The starting design is a nanobody modelled against a DNA-binding CsgD family transcriptional regulator from Pseudonocardiaceae. All structures and effects on binding here are a prediction model's estimates, not measurements.

Target: MTDTYVVLAKRWKRGWELHVEGVGVTQANTLSKAEAVAREYIAFALDLEDENSFEVDVVPQLDAKLAEQVRSARADVRDAERRQREAAAKQREVAKKLGTSGLSGREIAAVLGLTPQRVSQLIGGSARK

Starting nanobody: QVQLVESGGSLVQPGGSLRLSCAASGRTSSIYIIGWFRQAPGKEREFVAAILWRSGITNYADSAKGRFTLSRDNTKNTVYLQMNSLKPDDTAVYYCAALTGYGYYDDPSSYNYWGQGTQVTVSS

Here is the predicted structure of the unmutated complex.
């Protein structure tokens, strides 16, 4: 069983105030340090020897509009990456089918609108000997 | 009870370097943060740098960033403040302090134990 401590990170003039529910308040100068700083603070405040015996969940306090914009931007990046992977897989599958049909690497490149180098990367040199 | 002893303060020319030491003894398991502060004549005590005792995470005042480096020897209860590119404005008595309870690392009122201080003088 692992306890989880929720840490509300509030932006202020000297960096981030870290409010650890049920424990207390500390600070970090950057958000990237917040988890490590909070972990040490919790272990110190509760006299815990093993800093890895609990989980820390840092939640930045952003206004609702900005928080939604961040979430939307991250979702868009994830969707773009997924679609890129799917398109690459589709190109690879079609390139292999064209090769099995007897087309050369240059012919496959012409059909798919790719360079011959790109076609070679897609099929990994698995062309017929 | 925590005892802190600073050493390494000296007279140095502008552009020079010094390394200050802070040796902690006593109930060192009670230490959360070691901080360095300085006080020039006629001025209030000013935050310089702080280091979290266990992790070694550091924080610096704007005046110290890029010139000063705070570190801890994990095999000793000693913290070092390496000061480079020293300026006349760095002339002060430098104190190390231990935060053993709740508080903010850049607030001297949060610190429970203080060393005696070591004089740093930057002059031609």
């Amino acid at each position: 069983m692992t306890d989880t401590y929720v840490v509300l990170a509030k932006r202020w003039k000297r960096g981030w105030e870290l409010h650890v529910e049920g424990v207390g308040v500390t600070q970090a100068n950057t958000l990237s340090k917040a988890e490590a700083v909070a972990r040490e603070y919790i272990a110190f405040a509760l006299d815990l020897e093993d800093e890895n015996s609990f989980e820390v969940d840092v939640v930045p306090q952003l206004d609702a509009k900005l928080a939604e914009q961040v979430r939307s931007a991250r979702a868009d990046v994830r969707d773009a990456e997924r679609r890129q992977r799917e398109a690459a897989a589709k190109q690879r599958e079609v390139a292999k089918k064209l090769g099995t049909s007897g087309l050369s690497g240059r012919e496959i490149a012409a059909v798919l609108g790719l360079t011959p180098q790109r076609v070679s990367q897609l099929i990994g040199g698995s062309a017929r000997k | 009870q925590v005892q802190l002893v600073e050493s390494g303060g000296s007279l140095v020319q502008p552009g020079g370097s010094l390394r200050l030491s802070c040796a902690a003894s006593g109930r060192t398991s009670s230490i959360y943060i070691i901080g360095w502060f300085r006080q020039a004549p006629g001025k209030e005590r000013e935050f310089v740098a702080a280091i979290l005792w266990r992790s070694g995470i550091t924080n610096y005042a704007d005046s110290a960033k890029g010139r000063f480096t705070l570190s801890r020897d994990n095999t000793k209860n000693t913290v070092y403040l390496q000061m480079n590119s020293l300026k006349p404005d760095d002339t002060a008595v430098y104190y190390c302090a231990a935060l053993t309870g709740y508080g903010y690392y850049d607030d001297p009122s949060s610190y429970n134990y203080w060393g005696q201080g070591t004089q740093v003088t930057v002059s031609s």

Residues are numbered sequentially along each chain, not by an antibody scheme. The binder's CDR2 loop lies along a target helix, with Leu52 and Ile57 against the target's Val37, and Arg54 and Ser55 hydrogen-bonded to its Glu40. In CDR1, Tyr32 rests against the target's Tyr41 and Phe44. CDR3 reaches the target's strand residue Gln27 and loop residues Trp12 and Arg14.

## Mutant 1

What do Y104P and D106S do in CDR3?

Prediction: They diminish binding. Tyr104 lay against the target's Trp12 and Gln27 and hydrogen-bonded to Glu17, while Asp106 formed a salt bridge with Arg14. The mutant has no reliable placement. Serine cannot replace that charge pairing, though either substitution could be responsible.

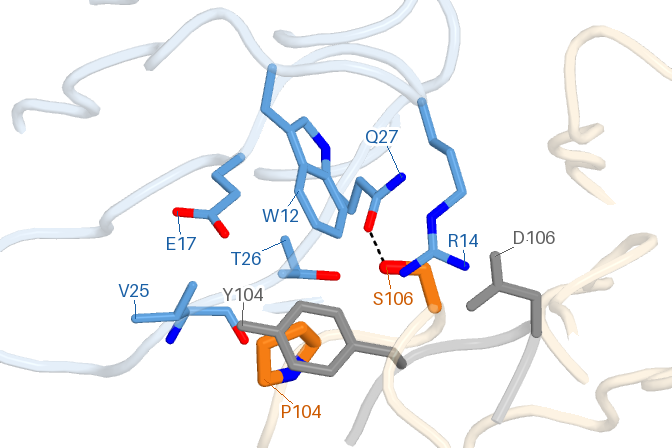
Y104P and D106S near the target's Trp12, Arg14 and Glu17, with old side chains gray, new ones orange and target residues blue. The close-ups each come from a single predicted structure, whose polar contacts are dashed; the discussion ignores those that don't recur across predictions.

## Mutant 2

How does the starting design take Y32K in CDR1 with G101E in CDR3?

Prediction: Binding falls sharply. Tyr32 hydrogen-bonded to the target's Thr26 and nestled against Tyr41 and Phe44, which Gly101 only grazed. The model finds no convincing fit, perhaps because charged side chains suit this aromatic patch poorly.

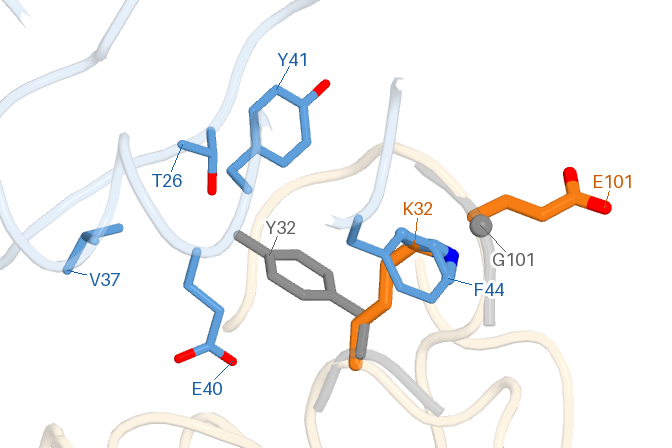
Y32K and G101E beside the target's Thr26, Tyr41 and Phe44.

## Mutant 3

What follows from N59Y in CDR2 and G103S in CDR3?

Prediction: The pair boosts binding and becomes the best design so far. Asn59 hydrogen-bonded to the target's Asn29. Tyr59 instead bonds to the backbone of Gln27 and lies along Gln27, Ala28 and Asn29, while Ser103 only brushes Gln27. The binder's Thr58 also trades a backbone bond to Lys33 for one to Asn29. The ring's broader coverage plausibly helps, but is not tested alone.

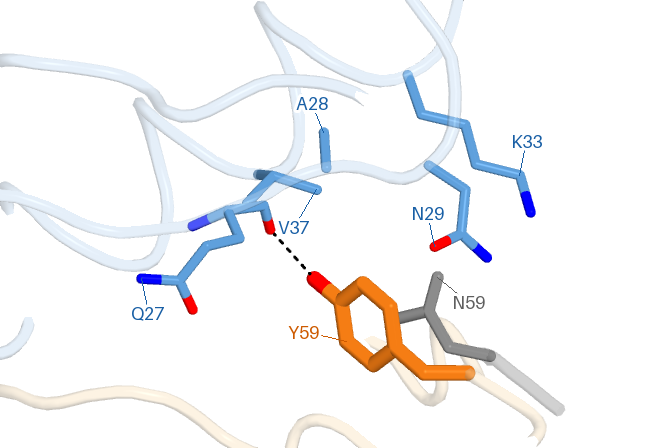
N59Y alongside the target's Gln27, Ala28 and Asn29.

## Mutant 4

With those carried forward, what about Y32N and Y104L?

Prediction: A large loss of binding follows, and the pose becomes uncertain. Asparagine offers little surface for the target's Tyr41 and Phe44, and leucine cannot make Tyr104's hydrogen bond to Glu17. Their separate costs are unknown.

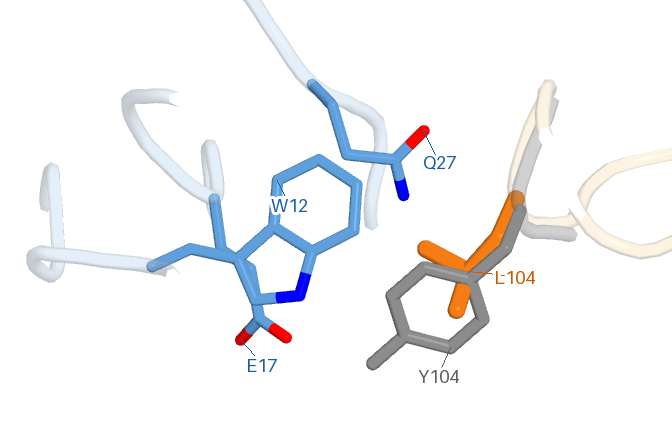
Y104L, laid onto the earlier design's pose, near the target's Trp12, Glu17 and Gln27.

## Mutant 5

What happens with G101D and Y102G in CDR3?

Prediction: Binding gets a boost, making this the best design so far. Asp101 skims the target's Phe44 as glycine did, and Gly102 keeps only a trace of Tyr102's contact with Tyr41. The binder also loses some contact with Trp12 and Gln27, so contacts do not explain the gain. Glycine may let the loop bend more comfortably.

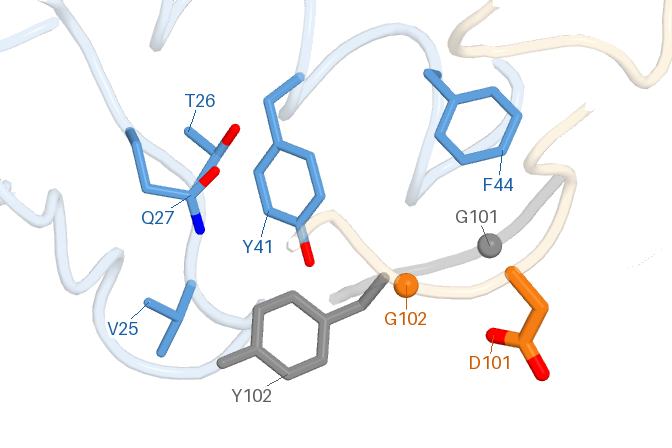
G101D and Y102G near the target's Tyr41 and Phe44.

## Mutant 6

How does this design respond to S30Y in CDR1 and Y105F in CDR3?

Prediction: Binding is greatly diminished. Ser30 sat at the edge of the target's Phe44, and Tyr105 leaned on Trp12. With no dependable pose, it is unclear whether added bulk at 30 or the missing hydroxyl at 105 matters more.

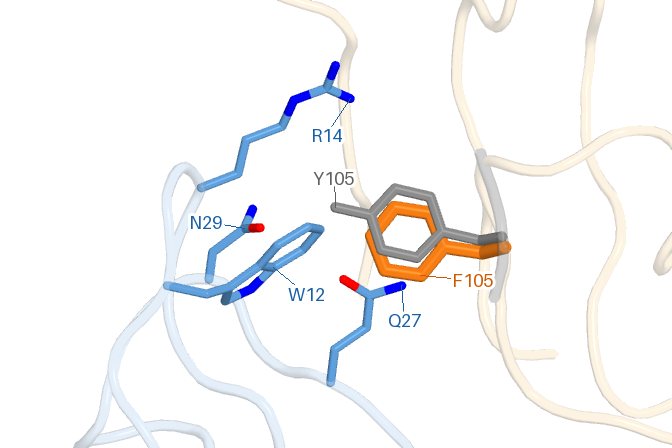
Y105F among the target's Trp12, Arg14, Gln27 and Asn29.

## Mutant 7

What is the effect of I57L in CDR2 with D101N in CDR3?

Prediction: Together they diminish binding. Ile57 rested on the target's Val37, whereas Leu57 meets Ala36, and Asn101 loses the light touch on Phe44. The binder's Thr58 switches its backbone bond from Asn29 back to Lys33. Isoleucine's branching may fit the helix better, though the lost charge at 101 could also count.

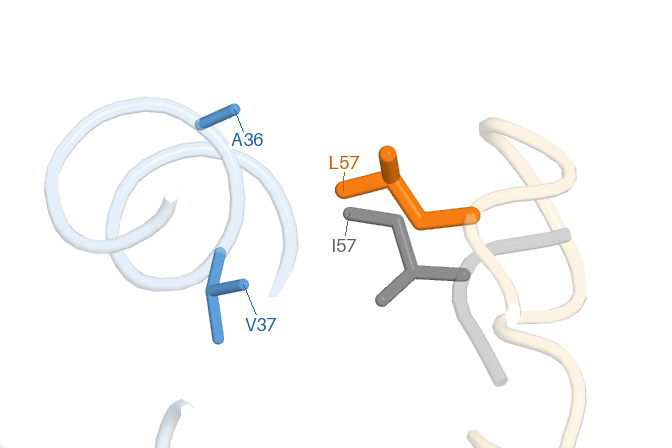
I57L next to the target's Ala36 and Val37.

## Mutant 8

Where do L52R in CDR2 and Y104F in CDR3 lead?

Prediction: Binding drops steeply. Leu52 fitted against the target's Val37 and Glu40, and Tyr104 hydrogen-bonded to Glu17, which phenylalanine cannot do. The mutant cannot be placed with confidence. Arginine might pair with Glu40 in principle, but may be too long and polar beside Val37.

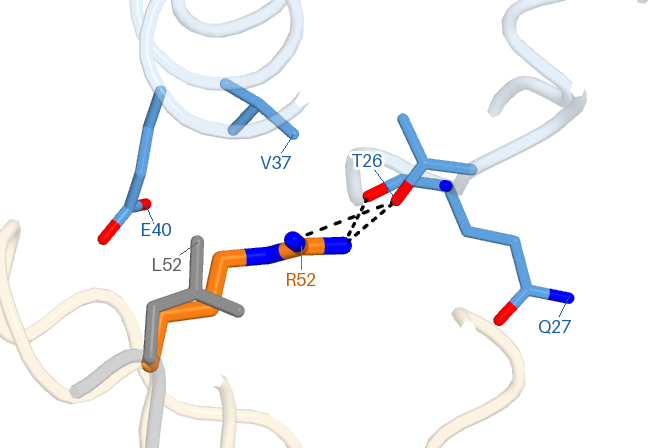
L52R near the target's Val37 and Glu40.

## Mutant 9

What comes of combining Y32T, Y104W and Y105A?

Prediction: The trio strongly diminishes binding, leaving no trustworthy pose. Threonine and alanine remove rings that met the target's Tyr41, Phe44 and Trp12, while tryptophan adds bulk near Glu17 and Gln27. Lost aromatic contact is a reasonable suspect.

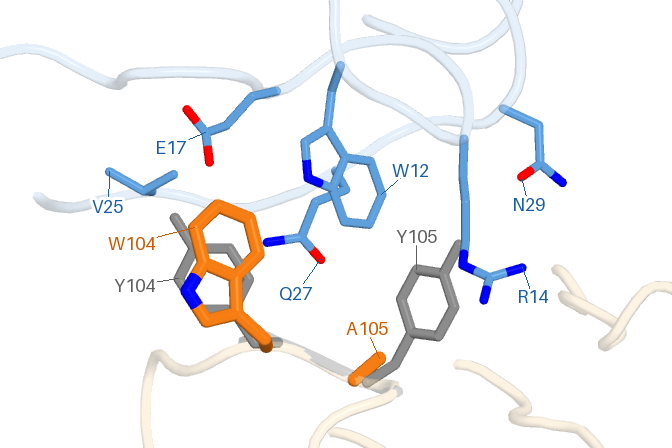
Y104W and Y105A, laid onto the earlier design's pose, near the target's Trp12, Glu17 and Gln27.

## Mutant 10

How do Y32I in CDR1 and I57M and T58L in CDR2 fare?

Prediction: Binding is much weaker, and the model settles on no clear arrangement. Isoleucine is hydrophobic but lacks Tyr32's ring and its hydrogen bond to the target's Thr26. The other substitutions alter residues that met Val37 and Asn29, so the cause may be shared.

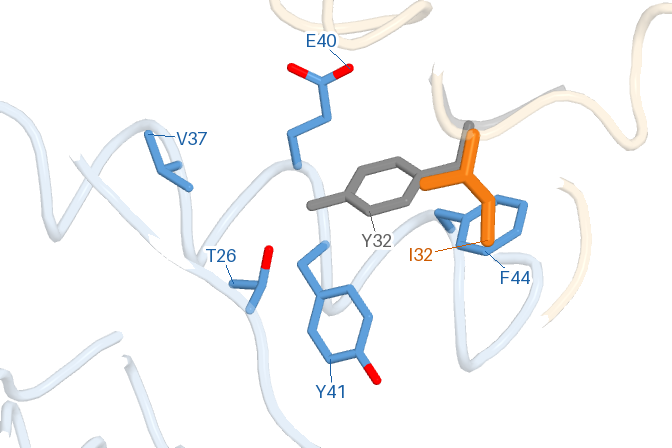
Y32I, laid onto the earlier design's pose, beside the target's Thr26, Tyr41 and Phe44.

## Mutant 11

What about I34M in CDR1 with Y104P and P108S in CDR3?

Prediction: These boost binding and give the best design so far. Positions 34 and 108 make no steady target contact before or after. Pro104 gives up tyrosine's bond to the target's Glu17 and scarcely reaches Gln27. However, the binder's Gly102 gains a backbone hydrogen bond to Gln27, Tyr32 settles against Thr26, and Arg54 meets Ala43.

Proline may help shape CDR3. Mutant 1 also carried it, but in a different background and without Asp106, so its value may depend on its neighbors.

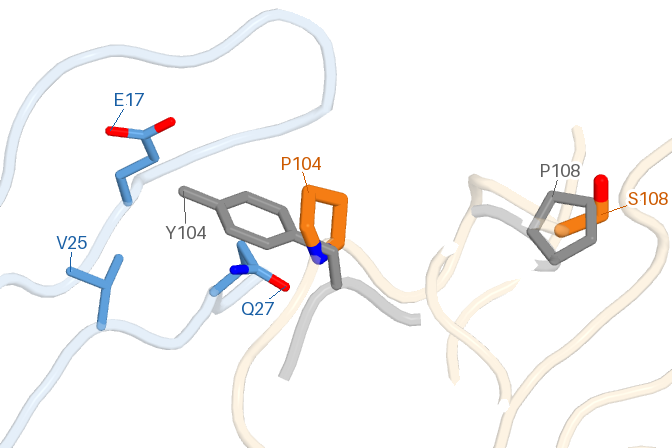
Y104P and P108S, with the target's Glu17, Val25 and Gln27.

## Mutant 12

From this design, what do T100Y and P104L do in CDR3?

Prediction: They diminish binding considerably. Tyr100 grazes the target's Phe44 just as threonine did, and Leu104 makes no lasting contact. The binder's Tyr32 loses its hold on Thr26, and Arg54 leaves Ala43. Added bulk or an altered loop shape may disturb these contacts.

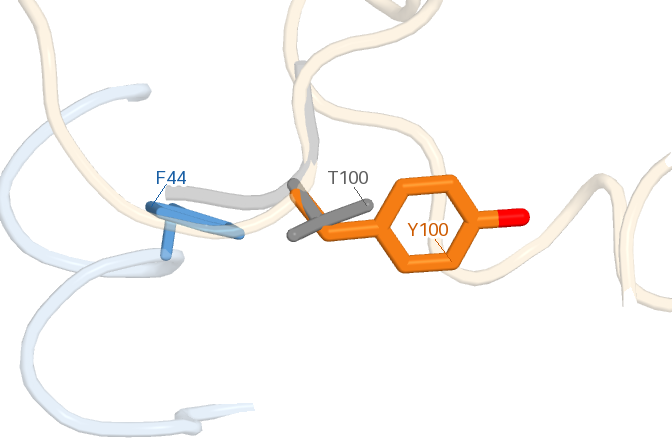
T100Y beside the target's Phe44, with the old binder laid onto the new pose.

## Mutant 13

What results from S103E and Y105S in CDR3?

Prediction: Binding suffers badly. Ser103 lightly touched the target's Val25 and Gln27, while Tyr105 spanned Trp12, Arg14 and Gln27. No firm pose emerges. Serine is probably too small to cover that surface, and glutamate may crowd the strand.

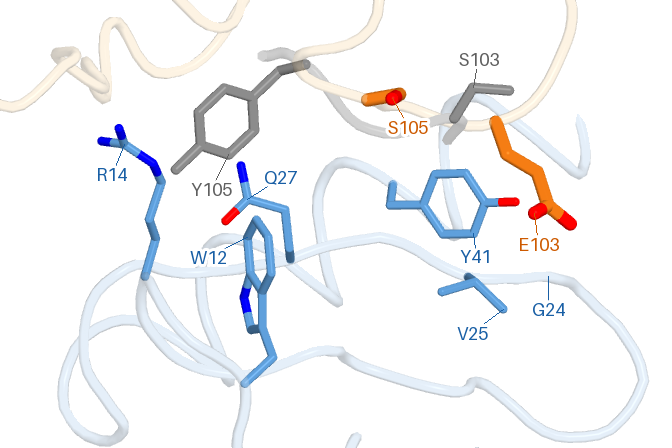
S103E and Y105S near the target's Trp12, Arg14, Val25 and Gln27.

## Mutant 14

How does Y59N in CDR2 play out with T100E and N112Q in CDR3?

Prediction: The combination diminishes binding. Asn59 regains its hydrogen bond to the target's Asn29 but loses tyrosine's contacts with Gln27 and Ala28. Glu100 stays marginal and Gln112 makes no steady contact. CDR2 gains some helix contact, but the binder's Tyr105 leaves Trp12 and Arg14, and Asp106 loses its salt bridge to Lys13. Like mutant 3, this suggests a preference for tyrosine at 59.

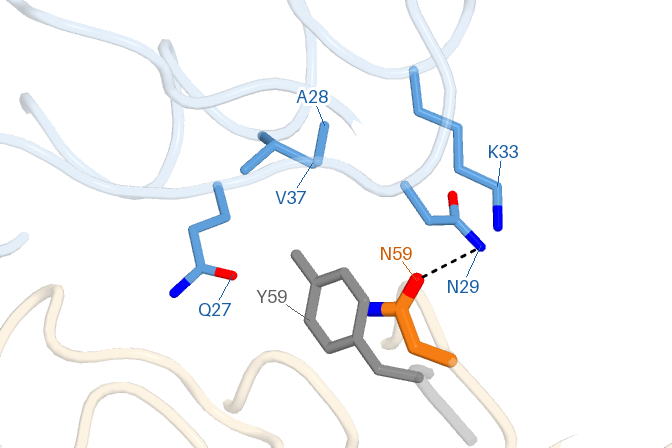
Y59N alongside the target's Gln27, Ala28 and Asn29.

## Mutant 15

What do Y32L in CDR1 and R54N in CDR2 bring?

Prediction: Binding is heavily diminished, with no credible placement. Leucine cannot reproduce Tyr32's hydrogen bond to the target's Thr26. Arg54 stretched across Glu40 and Ala43 to a salt bridge with Glu51, which short, neutral asparagine cannot form.

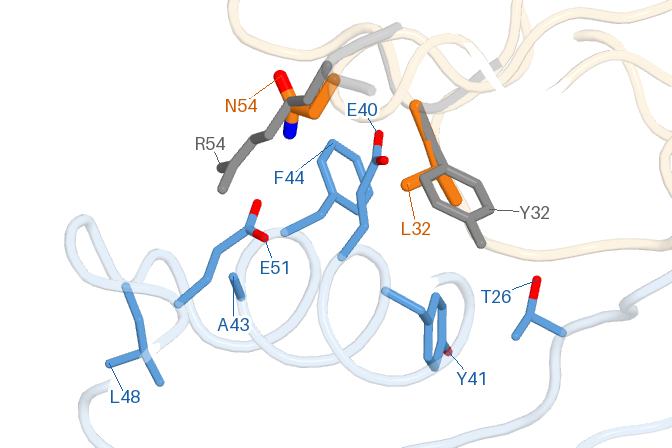
Y32L and R54N, laid onto the earlier design's pose, near the target's Thr26, Tyr41, Glu40 and Glu51.

## What the predictions favor

The overall best is mutant 11, carrying I34M, N59Y, G101D, Y102G, G103S, Y104P and P108S. It has a confidently modelled interface and is predicted to bind far better than the start.

Final nanobody: QVQLVESGGSLVQPGGSLRLSCAASGRTSSIYIMGWFRQAPGKEREFVAAILWRSGITYYADSAKGRFTLSRDNTKNTVYLQMNSLKPDDTAVYYCAALTDGSPYDDSSSYNYWGQGTQVTVSS

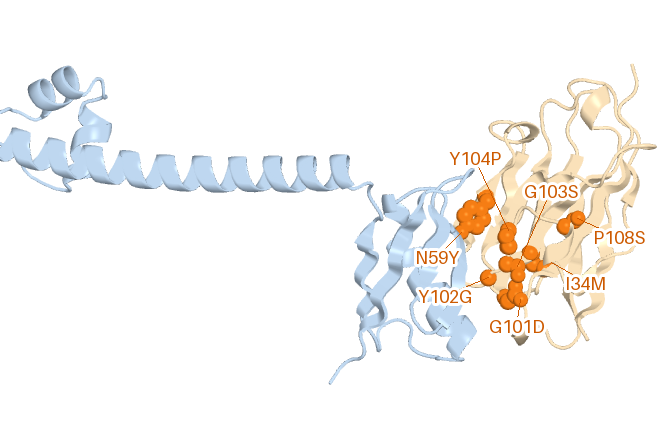
The final complex, with the target pale blue, the binder pale orange and side chains that differ from the start as orange spheres.

Substitutions always came in groups, so preferences at single positions are inferences. Against the target's helix, the predictions favor tyrosine at binder position 32, covering Tyr41 and Phe44 and bonding to nearby Thr26. They also favor branched hydrophobic Leu52 and Ile57 at Val37, a small hydrogen-bonding Ser55 at Glu40, and a long, positive Arg54 reaching Glu51.

Along the target's strand, they favor the binder's Tyr59 and a compact Gly102, Ser103 and Pro104 stretch that brings backbone to Gln27. At the target's loop, the binder's aromatic Tyr105 covers Trp12, and acidic Asp106 pairs with Lys13 and Arg14.

The predictions argue against replacing Tyr32 or Tyr105, since every mutant that does so fares far worse. They also discourage removing the charge at 54 or 106, placing a charge at 52, and adding bulk at 30 or 100.